Target, the Beta-Ig-H3/fasciclin protein from Streptomyces (possibly a single domain of it): MLTLARLARLGLAVGAAAVLAAGLSTSAQAATGALRYFSISGQEFRITNPSDNVCINLQVRPDLIANQTDKTMSVYSGADCTAFVLNLEPGRSVAHIGGPRSVRFIG

Starting binder, a nanobody of 123 residues: QVQLQESGGGLVQPGGSLRLSCAASGFTFSGYYMSWVRQAPGEGREWVSDIYVKYNFPFYADSVKGRFTIARDNVKNTLYLLMDSLKSDDTAVYYCARPPRGYVSGSGNYDHWGQGTQVTVSS

Computed backbone of the complex, before any changes:
Amino acid sequence: MLTLARLARLGLAVGAAAVLAAGLSTSAQAATGALRYFSISGQEFRITNPSDNVCINLQVRPDLIANQTDKTMSVYSGADCTAFVLNLEPGRSVAHIGGPRSVRFIG
Amino acid sequence: QVQLQESGGGLVQPGGSLRLSCAASGFTFSGYYMSWVRQAPGEGREWVSDIYVKYNFPFYADSVKGRFTIARDNVKNTLYLLMDSLKSDDTAVYYCARPPRGYVSGSGNYDHWGQGTQVTVSS
């Protein structure tokens, strides 16, 4: 009796956990590749495999910003993803857009 | 006055190499993206490559990645396209073009053009 009840609990817990994980899981958590940006002084900054669907505040106002990832990047002139400027597709870059403050990768 | 003048085109066999040049004048070269654009006979214009001159930061169309290299010389105000492993479908008139400021790389938006140089890849 105890052995059967233990196997039933283990099987049920595994099945329930798998269903809950599948039901509550979000898909990809990060873009693949790099966000690269250059300050006006020419210093490069890089974020490898940036998290998606969260706002990323940049360390400096970029002179050029490049999306070398596999996901579209929304670019904002304000911090905390305020004041939308443009979407930057995978593999694209832009310069001289007023030094954006934040970005968000669309997952 | 913005001026762009291409040179270095010619006839080459498949697998061959060429270097195109574009002499630029009338603007601050380092403050711009510069582009190579090509047009094959009977086709529309095709973006080939961009470089942001100040940071030497290049971008390429998938059709030329690994075979073509864009370069620049800020002292001579000259843009280059180094073409290796040339194929018959690389045959086109190649244009040097200057995108406007605020340009997104690869978007195909240009405000100044050169007159073009012919590249012919023929066996």

The site lies mostly on the target's beta strands. The nanobody's CDR2 loop covers a largely hydrophobic patch around target F38, L64 and A66, with the acidic D63 alongside. CDR1 and CDR3 meet the target strand from G91 to A95, and CDR3 also reaches H96 in the loop that follows. Numbering is sequential along each chain and follows no antibody scheme.

All structures and outcomes here are computed predictions, and none has been measured in an experiment. Each candidate adds one mutation to the incumbent, the best design so far, and is compared with it.

## Candidate 1: Y52F

Problem: What happens when Y52F removes a hydroxyl from the binder's CDR2?

Solution: The candidate ranks about level with the incumbent, which stays. Y52 rests against target L64, A95 and H96 and hydrogen-bonds to H96. Phenylalanine gives up the bond but keeps the packing, suggesting that the ring matters more than the hydroxyl.

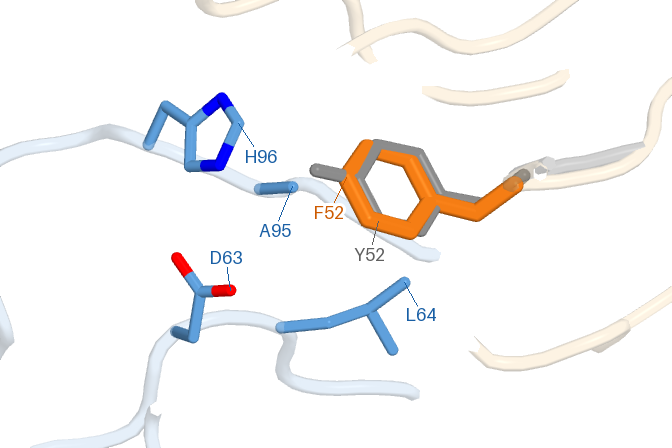
Y52F beside target D63, L64, A95 and H96, with the old side chain in gray, the new one in orange and target residues in blue. Here and below, any dashes link polar atoms that lie close in one sampled model; the text goes by what most predictions agree on, which may be fewer bonds.

## Candidate 2: Y33F

Problem: How does the same exchange fare in CDR1, as Y33F?

Solution: Predicted binding is essentially unchanged, and Y33 stays. Its hydrogen bonds to target S93 and the V94 backbone give way to packing against L64 and V94, while binder R101 loses its hydrogen bond to target H96. The new nonpolar contact may offset the polar losses.

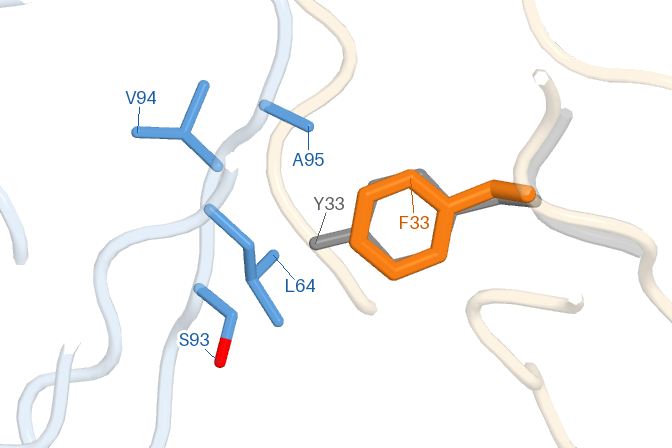
Y33F with target L64, S93, V94 and A95.

## Candidate 3: Y33N

Problem: What does Y33N do by putting a short amide at that position?

Solution: It scores far below the incumbent. The prediction yields no reliable binding arrangement, so the fate of the tyrosine's bonds to target S93 and V94 cannot be read. Since phenylalanine is tolerated, the missing aromatic ring is the likely cause.

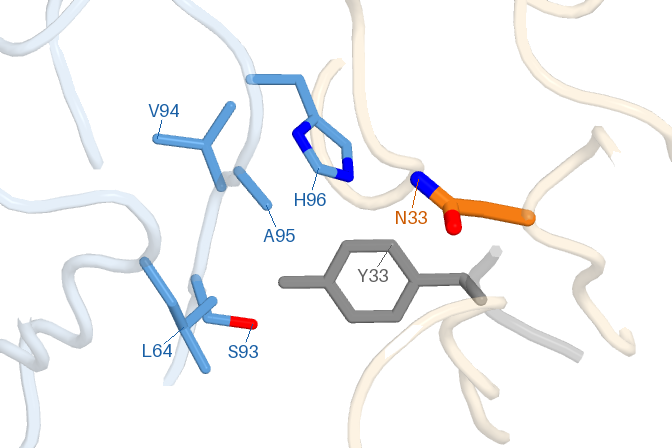
Y33N near target L64, S93, V94, A95 and H96.

## Candidate 4: S105R

Problem: S105R gives CDR3 a long, positively charged side chain. Where does it rank?

Solution: It ranks far lower. S105 pairs its backbone with that of target S93, and its hydroxyl bonds to both the backbone and side chain of S93. The variant cannot be placed with confidence, but arginine may be too large for such a close approach.

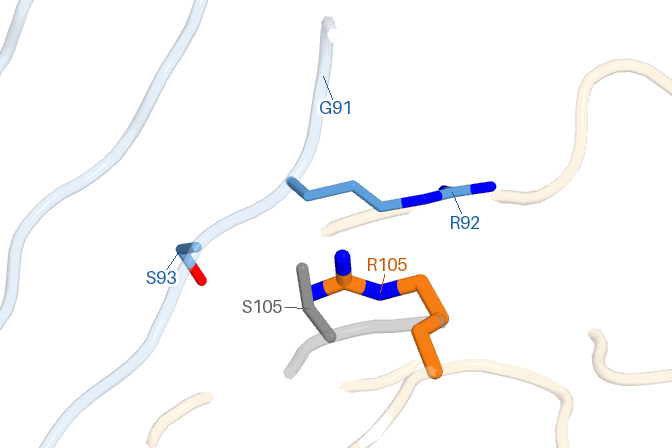
S105R laid onto the earlier design's pose, with target G91, R92 and S93.

## Candidate 5: V104F

Problem: What follows when V104F enlarges a hydrophobic residue in CDR3?

Solution: The mutation is predicted to weaken binding greatly. Valine lies against target R92 and V94, whereas phenylalanine keeps only V94, and neighboring binder S105 loses a hydrogen bond to target S93. The ring probably disturbs the loop's fit along the strand.

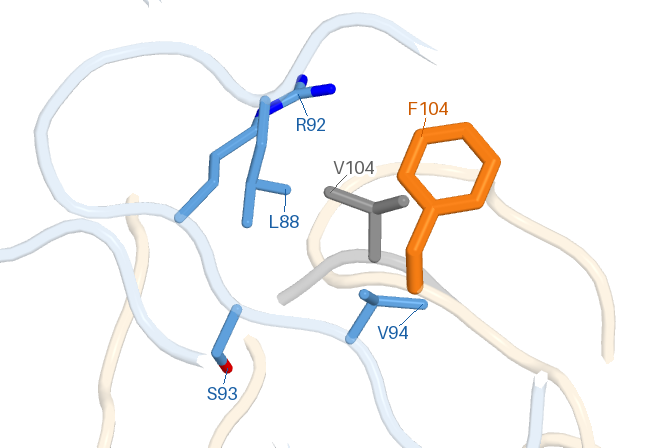
V104F with target L88, R92, S93 and V94.

## Candidate 6: S105N

Problem: How does S105N, which swaps a hydroxyl for an amide, compare with the incumbent?

Solution: It comes out behind in the prediction. Asparagine retains serine's pattern of hydrogen bonds to target S93 and adds packing against R92, so the contacts do not explain the loss. Perhaps the larger group makes those bonds with poorer geometry.

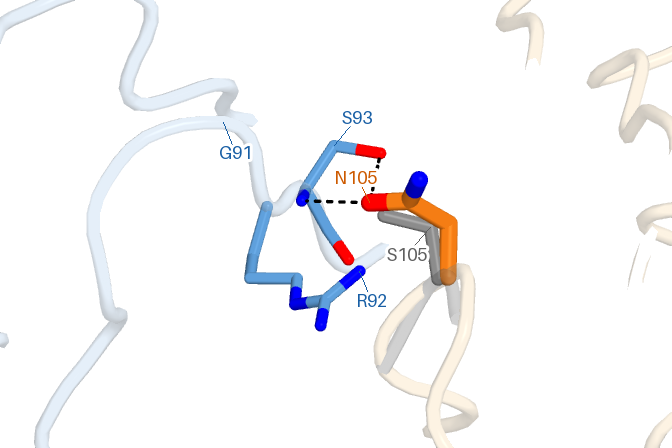
S105N beside target G91, R92 and S93.

## Candidate 7: Y52L

Problem: Y52L trades a CDR2 ring for a branched aliphatic side chain. What is the effect?

Solution: The candidate scores below the incumbent. Leucine still meets target L64 but loses the tyrosine's contacts with A95 and H96. Together with Y52F, this suggests that the position needs the reach and flat face of an aromatic ring.

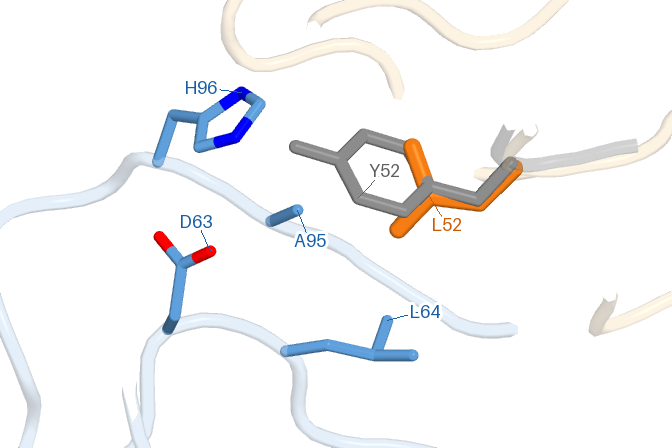
Y52L with target D63, L64, A95 and H96.

## Candidate 8: F29I

Problem: Does F29I, from aromatic to aliphatic in CDR1, alter the ranking?

Solution: The ranking hardly moves, and F29 is retained. Neither side chain makes a consistent contact with the target, which plausibly explains why one hydrophobic residue can stand in for the other.

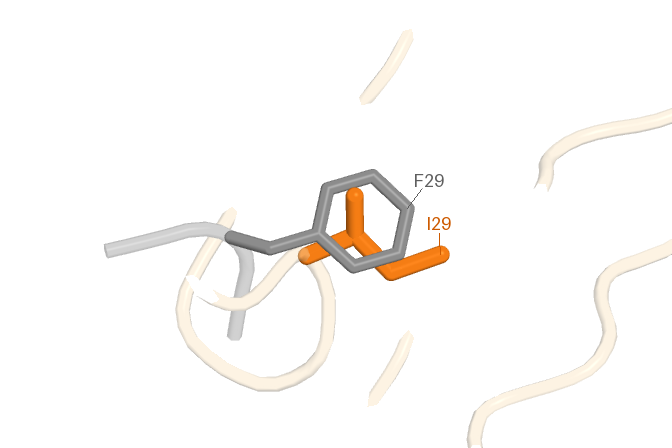
F29I, with no target residue close enough to be drawn.

## Candidate 9: G106Y

Problem: What comes of G106Y, which places a large ring in CDR3?

Solution: It is predicted to weaken binding. Glycine only grazes target R92, while tyrosine packs against G91 and R92 and bonds to R92 through its own backbone. The backbone of binder G31 also gains a bond to target H96. These gains do not account for the result; the loop may depend on glycine's conformational freedom.

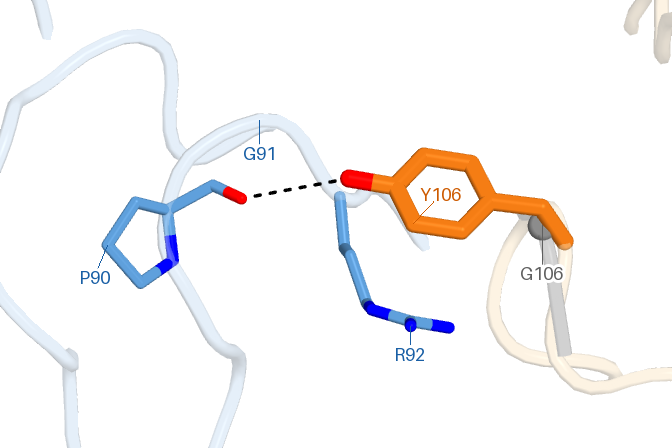
G106Y near target P90, G91 and R92.

## Candidate 10: S105G

Problem: S105G removes the serine side chain altogether. How does the design respond?

Solution: It falls far behind in the prediction. Backbone pairing with target S93 survives, and the glycine backbone gains a bond to R92. However, the hydroxyl's bonds to S93 vanish and binder V104 loses its packing against target R92. Backbone pairing alone appears insufficient here.

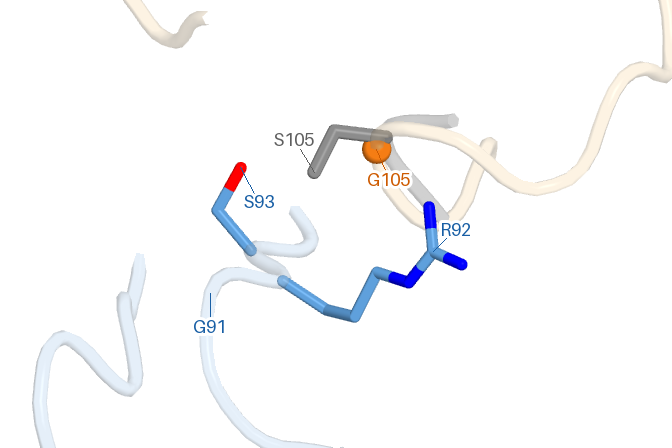
S105G with target G91, R92 and S93.

## Candidate 11: Y55I

Problem: Y55I puts a smaller, branched hydrophobic residue in CDR2. Where does it rank?

Solution: It ranks higher and becomes the incumbent. Tyrosine packs against target F38, G42, D63 and L64 and hydrogen-bonds to D63 and the S39 backbone. Isoleucine keeps just the nonpolar contacts with F38 and L64. Meanwhile, binder Y52 gains a hydrogen bond to target D63, and the binder's G31 backbone gains one to target H96. The compact side chain may cover the hydrophobic patch while letting the surrounding loops settle better.

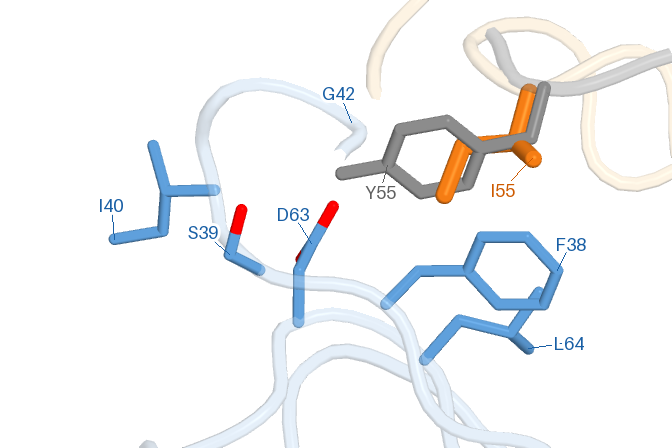
Y55I among target F38, S39, I40, G42, D63 and L64.

## Candidate 12: Y33N

Problem: With I55 now in the binder, what does Y33N do?

Solution: The candidate ranks far below the new incumbent. There, Y33 packs against target V94 and bonds to the S93 side chain and the backbones of both residues. With asparagine the binding arrangement is again uncertain, consistent with a need for the ring.

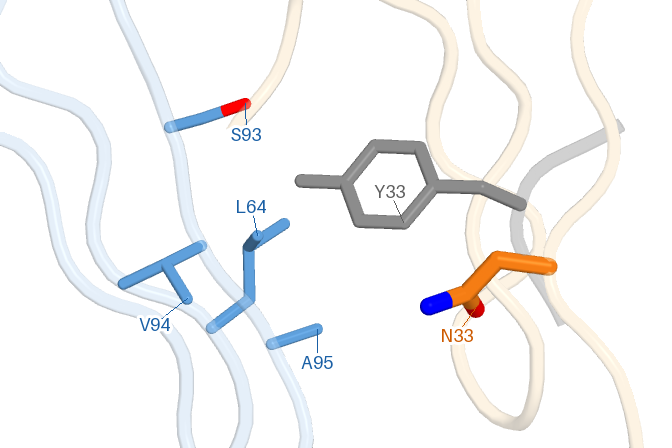
Y33N with target L64, S93, V94 and A95.

## Candidate 13: S105H

Problem: What is the effect of S105H, which brings a polar ring into CDR3?

Solution: Binding is predicted to weaken sharply. Histidine keeps the bonds made by the serine backbone and packs against target R92 and S93, but makes none of the hydroxyl's bonds. Binder Y33 loses its bonds to the target backbone at S93 and V94, and binder F59 replaces F57 against target S93. The extra bulk seems to shift the surrounding interface.

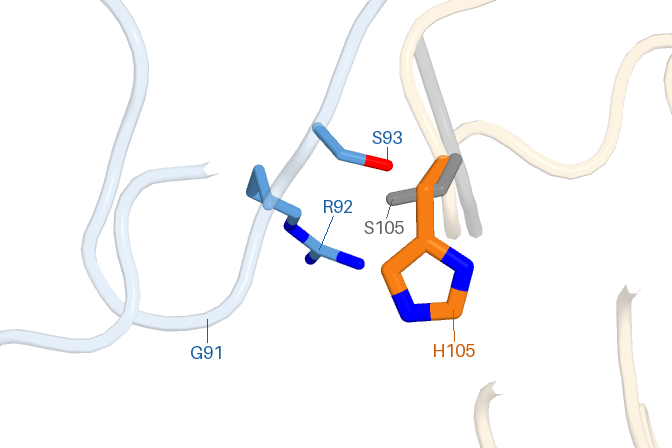
S105H beside target G91, R92 and S93.

## Candidate 14: G102T

Problem: How does G102T fare, replacing a CDR3 glycine with a branched, hydroxyl-bearing residue?

Solution: It is predicted to strengthen binding and joins Y55I in the incumbent. Glycine only brushes the target from V94 to I97, whereas threonine hydrogen-bonds to the H96 backbone. The backbone of binder R101 also gains a bond to target H96, although binder G31 loses its own and Y33 stops packing against target V94. Threonine plausibly anchors CDR3 to an available backbone group while limiting the loop's flexibility.

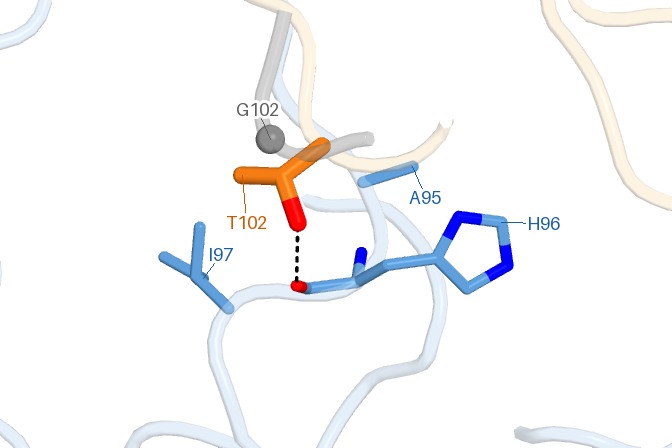
G102T with target A95, H96 and I97.

## Candidate 15: Y33N

Problem: How does Y33N behave in a binder carrying both I55 and T102?

Solution: Once more it scores far below the incumbent. Y33 bonds to target S93 and the V94 backbone, while the variant has no dependable placement. The same result in three backgrounds suggests that the mutations elsewhere cannot make up for this ring.

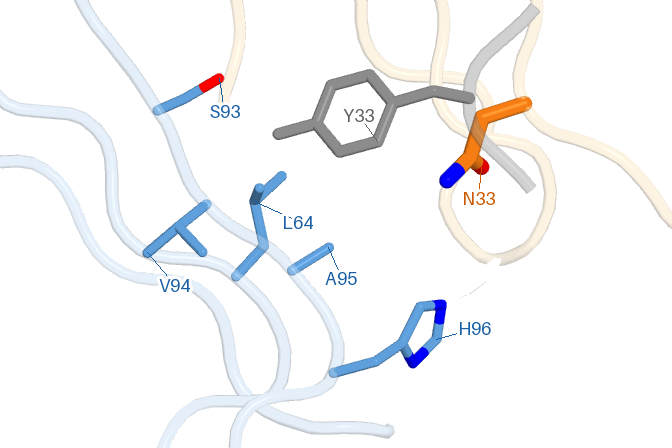
Y33N near target L64, S93, V94, A95 and H96.

## Candidate 16: F59A

Problem: F59A trims a CDR2 side chain to a methyl group. What changes?

Solution: The two designs come out roughly even, so F59 stays. Alanine loses the packing against target G91 and R92, and binder S105 trades its hydroxyl's bonds to target S93 for packing. In exchange, binder Y103 pairs backbones with target A95, and binder Y52 packs against target D63. This rearrangement may compensate for the losses.

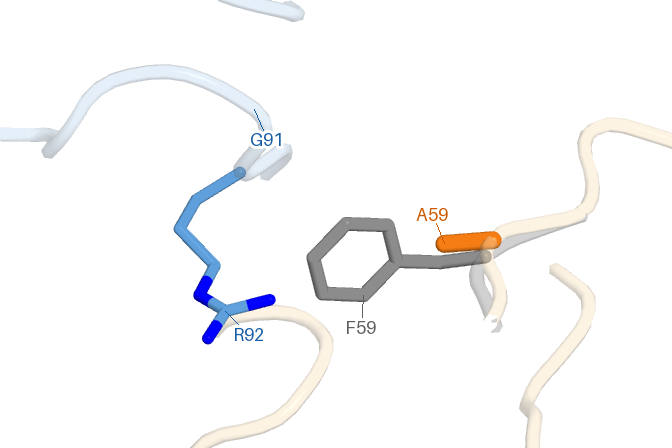
F59A with target G91 and R92.

## Candidate 17: K54M

Problem: What happens when K54M removes a positive charge from CDR2 but keeps a long side chain?

Solution: The candidate ranks lower. Lysine forms a salt bridge with target D63 and a hydrogen bond to the I40 backbone, while methionine makes only glancing contact with either. Binder V104 regains packing against target R92, but that apparently does not repay the loss of the charged amino group.

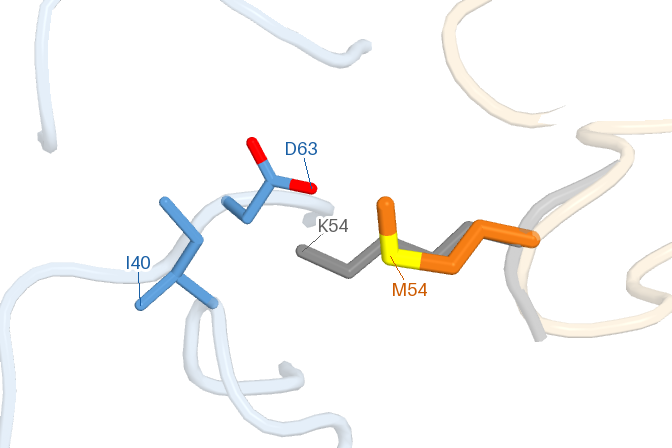
K54M beside target I40 and D63.

## Candidate 18: G31K

Problem: G31K adds a positive charge to CDR1. How does it compare?

Solution: The incumbent comes out ahead in the prediction. Lysine, like glycine, scarcely meets target H96, and binder Y52 gains packing against target D63. The contacts leave the decline unexplained, though a side chain here may disfavor the loop's shape.

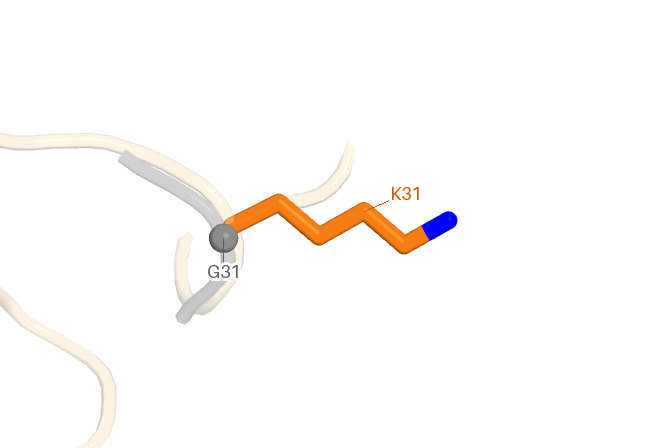
G31K, with no target residue near enough to be shown.

## Candidate 19: T102N

Problem: What results from T102N, an exchange of one small polar residue for another in CDR3?

Solution: It scores far below the incumbent. Asparagine only skims target A95, H96 and I97, and threonine's bond to the H96 backbone is gone. Binder R101 also loses its backbone bond to target H96, and binder F57 its packing against target S93. Polarity alone seems inadequate; the placement of threonine's hydroxyl probably matters.

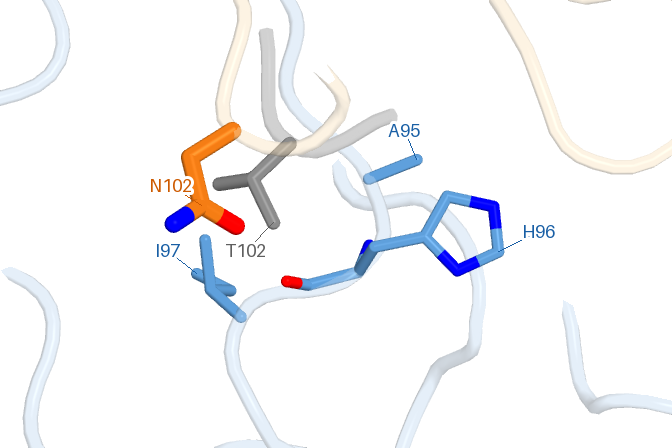
T102N with target A95, H96 and I97.

## The resulting design

The best design carries Y55I and G102T, ranks far above the starting nanobody and has a confidently predicted interface.

Its sequence: QVQLQESGGGLVQPGGSLRLSCAASGFTFSGYYMSWVRQAPGEGREWVSDIYVKINFPFYADSVKGRFTIARDNVKNTLYLLMDSLKSDDTAVYYCARPPRTYVSGSGNYDHWGQGTQVTVSS

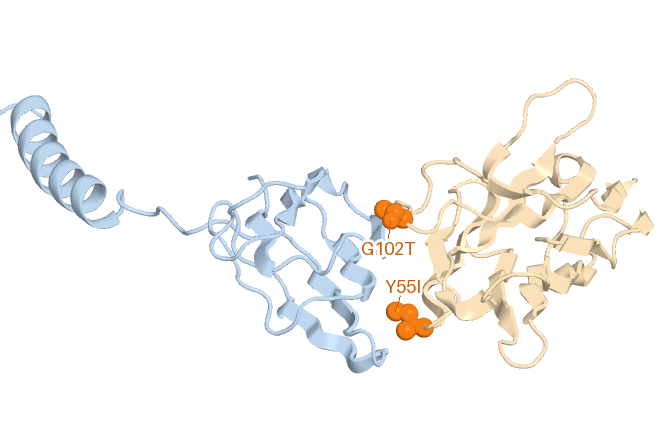
The whole final complex, with the target in pale blue, the binder in pale orange and the side chains changed by Y55I and G102T as orange spheres.

## What this target wants

On the hydrophobic patch around target F38 and L64, the predictions favor isoleucine over tyrosine at binder position 55. Binder F57 covers the same patch, although no candidate tests it. At the patch's edge, lysine is preferred to methionine at binder position 54, where its charge complements target D63. Binder positions 33 and 52 favor aromatic rings, with tyrosine and phenylalanine performing similarly in the starting design.

Along the target stretch from R92 to H96, the predictions favor small, precisely placed CDR3 side chains. Binder T102 bonds to the backbone of target H96, a residue that binder R101 also engages. Binder V104 rests on target V94, and binder S105 pairs with target S93. Serine outranks every replacement tried at 105, probably through size and hydrogen bonding together, since F59A loses the hydroxyl's bonds at no clear cost. Binder positions 29 and 59 tolerate the substitutions tried.

The predictions disfavor asparagine at binder position 33 or 102, leucine at 52, extra bulk at 104 or 105, glycine at 105, and the large residues tried in place of G31 and G106. Added contacts alone are a poor guide on this surface: G106Y touches more of the target and ranks lower, while Y55I touches less and ranks higher.